# A minibinder on a DUF1425 domain

Our starting design is a 70-residue minibinder that lays three strands and a helix against a DUF1425 domain-containing protein from Candidatus Hydrogenedentes.

Target: MDIRIFRMALVMTAAFTGMAVLSGCGVGTIKMKVVNNGDLPITGVQVYDPPAQGEVPGPDAEINRMPLDGAGYTRPIAVDDAAVLPWFFQNRVYRVSVTFFRQDPQGAPVFETVVAANDLDLRAVRRGSTVTVTVTRGANNPGTFTYQVQNP

Starting binder: MKRLSEASQEKIRELYRESFGVSRKTPVEVVGVKEVSDDYVSVKLEVELPSGEIKERHLYVPRSYVEIVR

The binder's Val33, Lys34, Ser42, Lys44 and His58 gather around Tyr73 in a target loop. Its Tyr40, Tyr60 and Pro62 cover the target's Phe101, while its helix, Leu59, Val61 and Tyr65 meet the target's Ala108, Pro109 and Phe111.

All structures and binding effects here are computed, not measured. We compare each mutant with the parent, the best design so far, and its changes carry forward only if it becomes the new parent.

## The second strand and the helix

K44H, on the second strand, is predicted to be strongly deleterious. The parent's lysine lies against the target's Tyr73 and hydrogen-bonds to the Gly72 backbone. Histidine is shorter and usually uncharged, and this mutant yields no reliable pose.

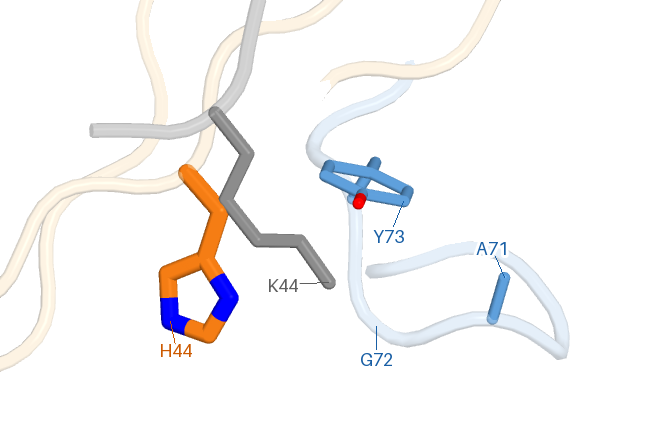
K44H beside the target's Ala71, Gly72 and Tyr73, with the old side chain gray, the new one orange and target residues blue. Here and below, any dashes link polar atoms that lie close in one sampled model; only those that persist from model to model count as bonds in the text.

With L15W/Y65R, computed binding goes down sharply. The helix's Leu15 touches the target's Pro109 and Phe111, and the loop residue Tyr65 covers its Ala108 and Pro109. Extra bulk or charge could disturb this nonpolar patch, but without a trustworthy pose we cannot tell which.

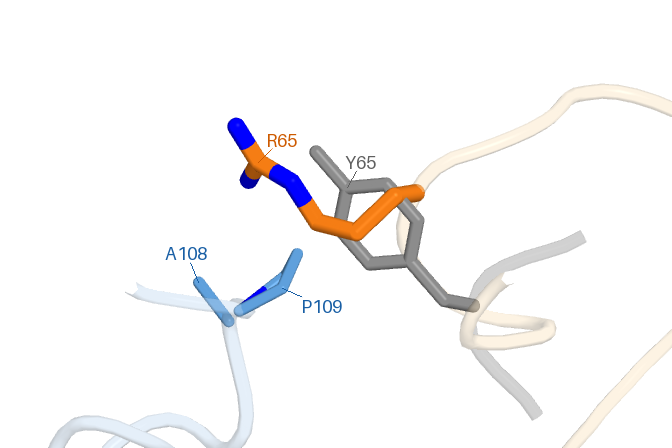
Y65R near the target's Ala108 and Pro109.

S42T is expected to enhance affinity, and becomes the parent. Threonine keeps serine's contact with the target's Tyr73 and adds a hydrogen bond to the Thr74 backbone. The binder's His58 also bonds to that backbone, although its Ser19 leaves the target's Phe111. Threonine's branched side chain suits a strand and may steady this one.

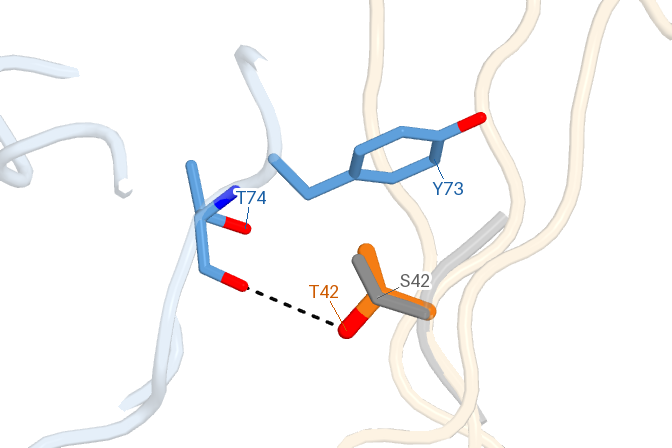
S42T with the target's Tyr73 and Thr74.

K44R greatly reduces predicted binding. Arginine still rests on the target's Tyr73, but bonds to the backbone of Ala71 instead of Gly72, and the binder's Lys34 loses touch with Ala71. Positive charge alone is apparently insufficient.

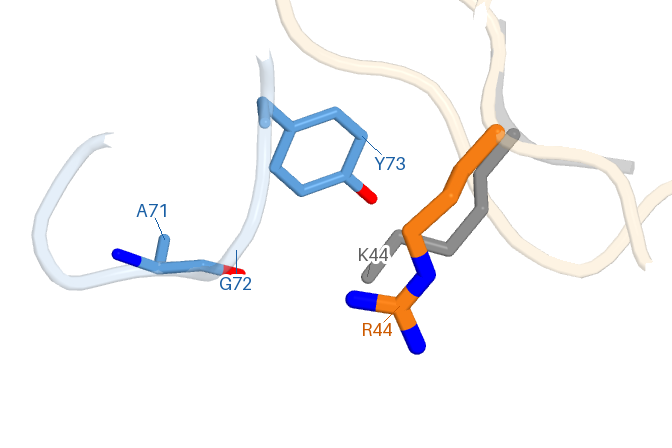
K44R with the target's Ala71, Gly72 and Tyr73.

For K44L, computed binding also falls steeply, and no dependable pose emerges. Leucine offers hydrocarbon to the target's Tyr73 but nothing polar to the neighboring backbone. All three replacements suggest that lysine's slender chain and small charged tip fit this spot particularly well.

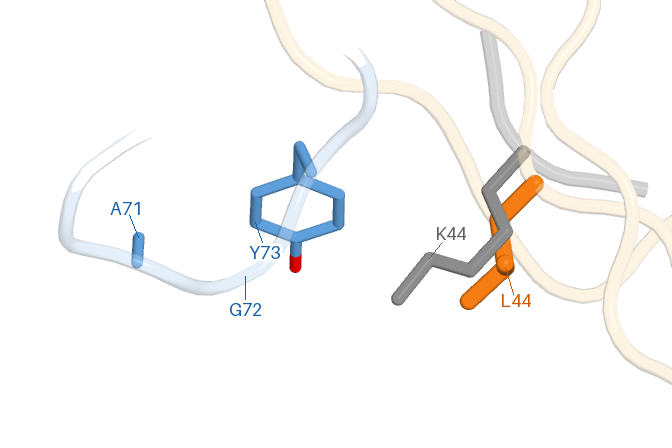
K44L with the target's Ala71, Gly72 and Tyr73.

## The third strand and its flanks

H58N/Y60Q is predicted to be highly deleterious. On the parent's third strand, His58 lies against the target's Tyr73 and Thr74, and Tyr60 against its Thr43, Pro76 and Phe101. Swapping both rings for polar amides probably costs packing, though the pose is uncertain and the effects are inseparable.

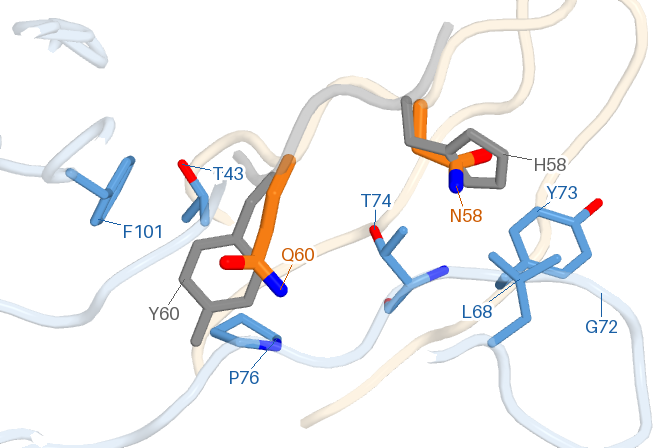
H58N/Y60Q laid onto the earlier pose, near the target's Tyr73, Thr74, Pro76 and Phe101.

V33I, on the first strand, is expected to reduce affinity substantially. Valine hydrogen-bonds to the target's Tyr73 through its backbone, which isoleucine could also do. The contacts do not explain why the mutant lacks a convincing pose.

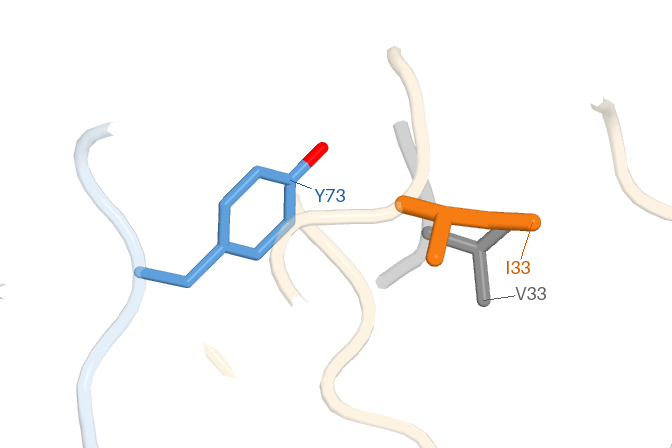
V33I laid onto the earlier pose, beside the target's Tyr73.

Predicted binding is much reduced by L15P. Proline removes the leucine side chain that reaches the target's Pro109 and Phe111, and it tends to break helices. Either could account for the lack of a reliable pose.

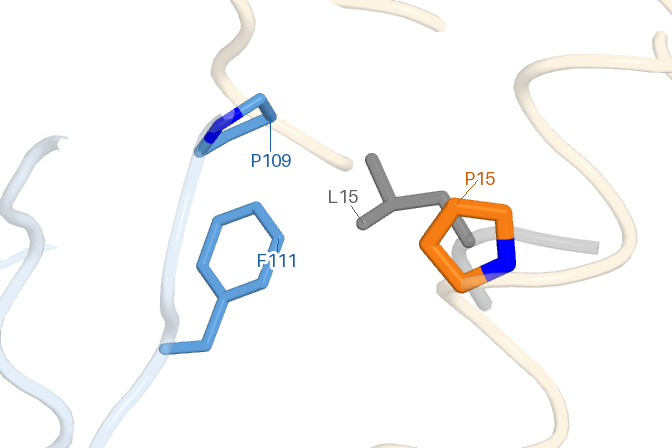
L15P laid onto the earlier pose, with the target's Pro109 and Phe111.

Y65L brings a large drop in computed binding. Leucine retains the contact with the target's Pro109 but loses Ala108. A broad aromatic face, well suited to lying on proline, seems to matter beyond simple hydrophobicity.

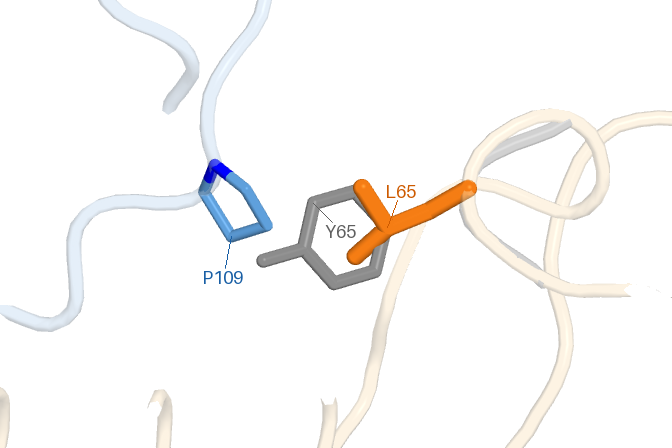
Y65L and the target's Pro109, with the old binder laid onto the new pose.

Y60F is predicted to be beneficial and joins S42T in the parent. The ring meets the same target residues as before: Thr43, Pro76 and Phe101. The contacts show no reason for the gain, but this largely nonpolar site may prefer a ring without a hydroxyl to bury.

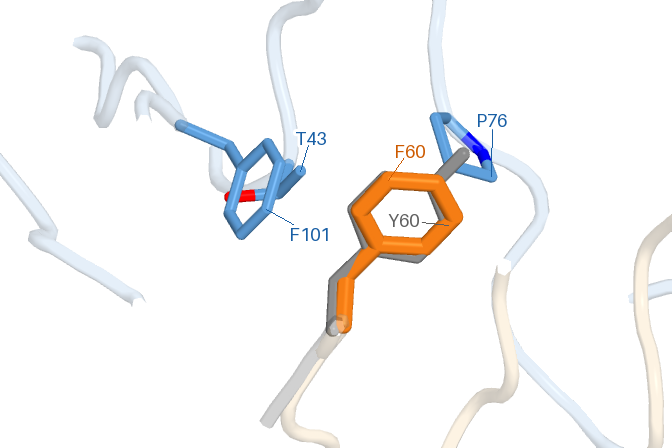
Y60F against the target's Thr43, Pro76 and Phe101.

With H58G, computed binding goes down a long way. Histidine's packing and hydrogen bond vanish, leaving glycine just grazing the target's Thr74. The binder's Lys44 moves its bond from the target's Gly72 to Ala71, and its Ser19 regains Phe111, but these shifts apparently cannot replace the ring.

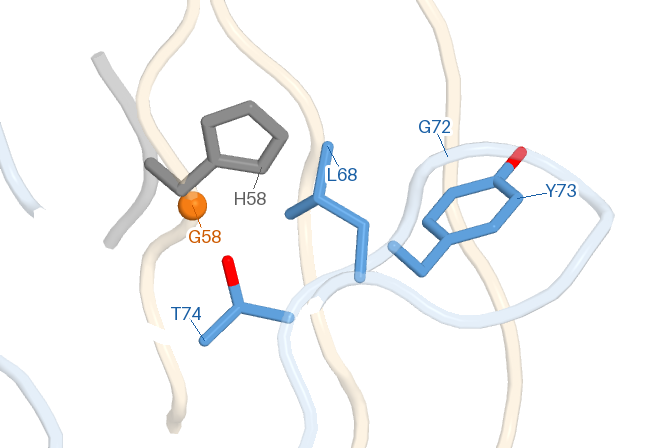
H58G with the target's Leu68, Gly72, Tyr73 and Thr74.

G32L/H58W is expected to reduce affinity severely. Leucine presses on the target's Tyr73, which glycine only brushes, while tryptophan keeps Tyr73 but loses Thr74. The binder shifts, giving up Val33's backbone bond, Thr42's packing and Lys34's salt bridge to the target's Asp69. Crowding by either new residue is plausible.

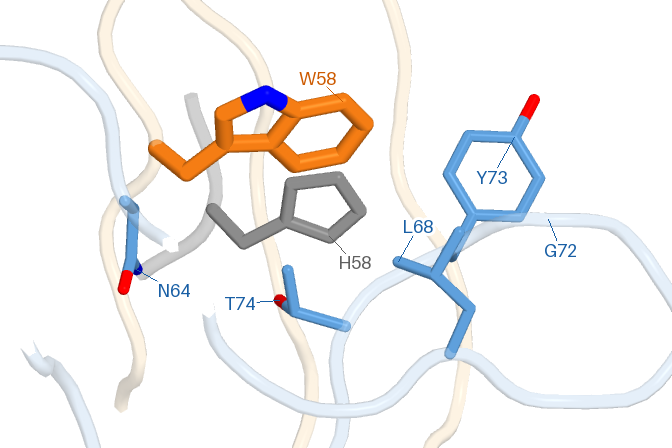
H58W near the target's Leu68, Gly72, Tyr73 and Thr74.

## The target loop and the rim

K34Y is predicted to be deleterious. Tyrosine preserves the packing on the target's Ala71 and Tyr73 but cannot form lysine's salt bridge with Asp69, a likely cause of the decline. Elsewhere, the binder's His58 gains a hydrogen bond to the target's Thr74, and its Tyr40 loses one to Gln103.

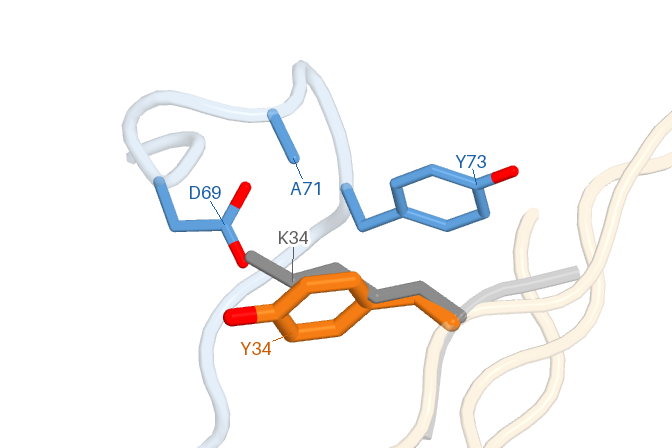
K34Y with the target's Asp69, Ala71 and Tyr73.

E56A leaves predicted binding essentially unchanged, so the parent stays. This third-strand glutamate only skims the target's Gly72, and alanine makes no lasting contact. The binder's Lys44 also loses its bond to Gly72, suggesting that this bond alone does not explain lysine's value.

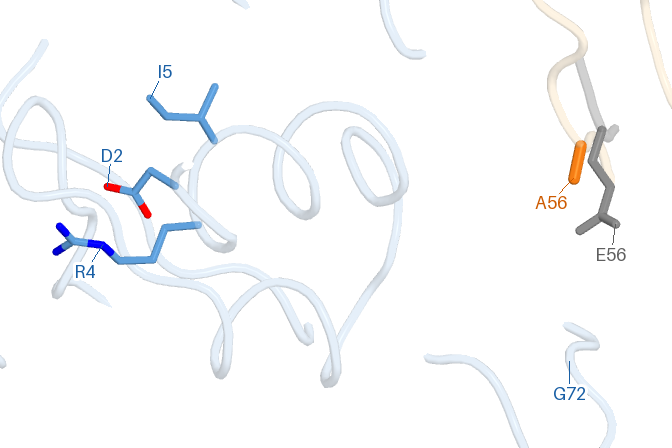
E56A with the target's Asp2, Arg4, Ile5 and Gly72.

R3H/H58F is expected to enhance affinity, and both changes enter the parent. Binder position 3, in a loop, has no steady target contact before or after. Phenylalanine gives up histidine's hydrogen bond but extends the packing from the target's Tyr73 and Thr74 to Leu68 and Gly72. That wider nonpolar fit is the likelier explanation, although neither change is tested alone.

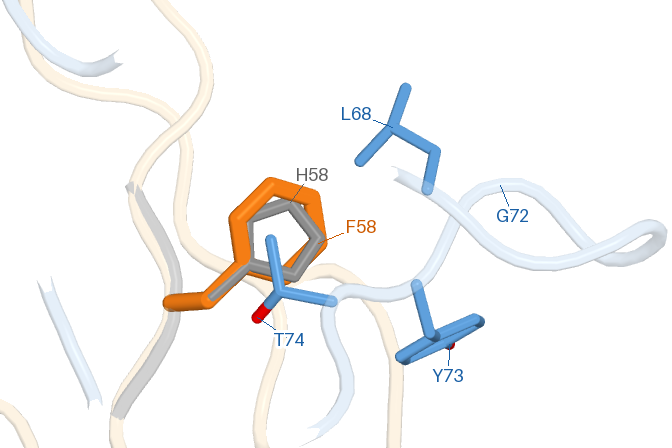
H58F against the target's Leu68, Gly72, Tyr73 and Thr74.

Computed binding goes down with K25R/Y40S. Binder loop position 25 stays off the target. Serine at 40 loses both tyrosine's packing on the target's Phe101 and its hydrogen bond to Gln103, and the binder's Tyr65 slips off Ala108. The missing ring is the probable cause, but the pair cannot prove it.

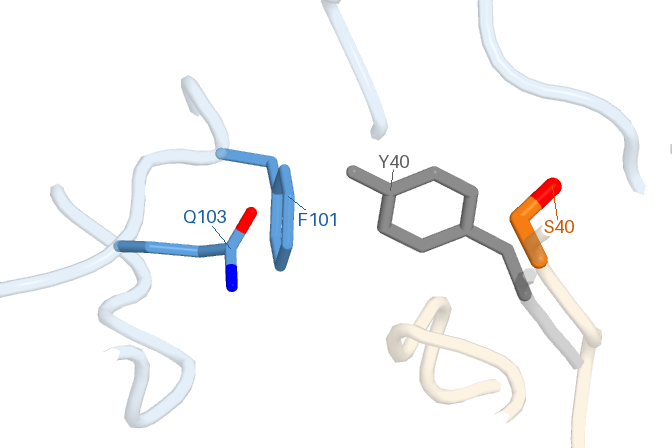
Y40S near the target's Phe101 and Gln103.

For L49K/S51N, predicted binding is reduced. Neither original residue holds the target, nor does the new loop asparagine, while the lysine on the second strand gains a salt bridge to the target's Glu62. The contacts leave the decline unexplained: a new ion pair is no guarantee of improvement.

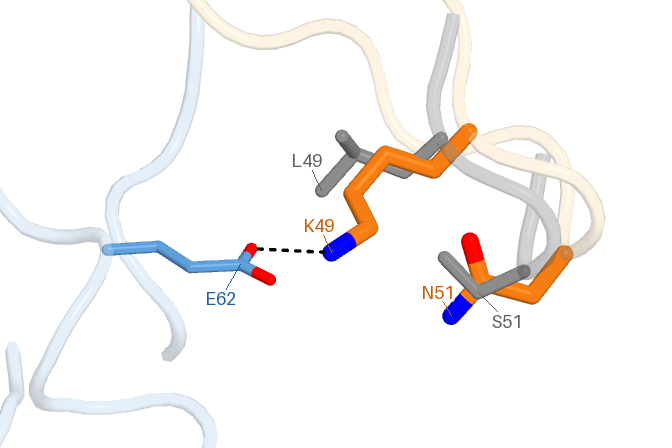
L49K/S51N and the target's Glu62, with the old binder laid onto the new pose.

G32M/F60I is predicted to be strongly deleterious. Methionine adds bulk beside the target's Tyr73, and isoleucine removes the ring that covers its Thr43, Pro76 and Phe101. Either might be responsible, and there is no credible pose to decide between them.

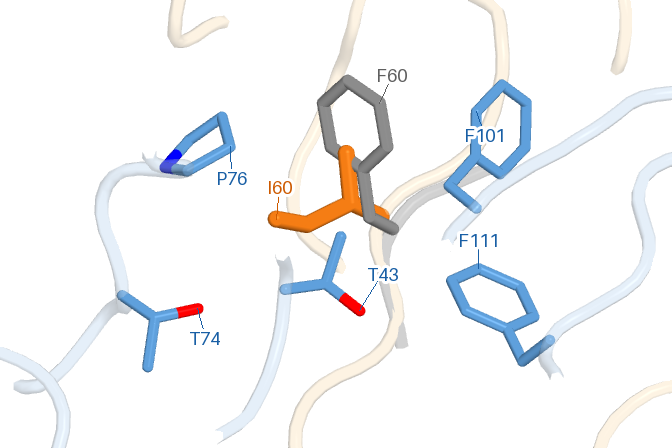
F60I near the target's Thr43, Pro76 and Phe101.

## The whole interface

The best design is R3H/S42T/H58F/Y60F, with predicted binding greatly improved over the start and a confidently modelled interface.

Final binder: MKHLSEASQEKIRELYRESFGVSRKTPVEVVGVKEVSDDYVTVKLEVELPSGEIKERFLFVPRSYVEIVR

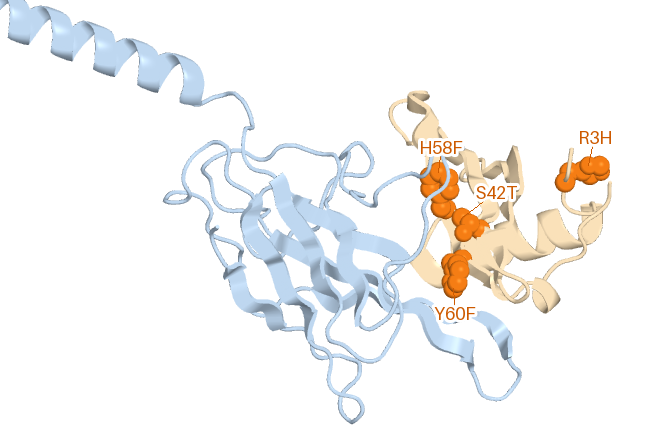
The final complex, with the target pale blue, the binder pale orange and the changed side chains as orange spheres.

Around the target's Tyr73 loop, the predictions favor close packing: threonine at binder position 42, phenylalanine at 58, valine at 33 and lysines at 34 and 44, with Lys34 paired to the target's Asp69. The side-chain hydrogen bonds from positions 42, 44 and 58 to this loop are absent from the final model, so shape may matter more.

Over the target's Phe101, they favor aromatic rings: phenylalanine at binder position 60 and, less certainly, tyrosine at 40, which also reaches the target's Gln103. The binder's Leu15 and Tyr65, alongside Phe20, Leu59, Val61 and Pro62, cover the patch formed by the target's Ala108, Pro109 and Phe111.

The predictions argue against replacing either lysine, putting proline in the helix, or trading interface rings for small or aliphatic side chains. Bulk at binder position 32 and tryptophan at 58 also look risky, though both appear only in paired changes.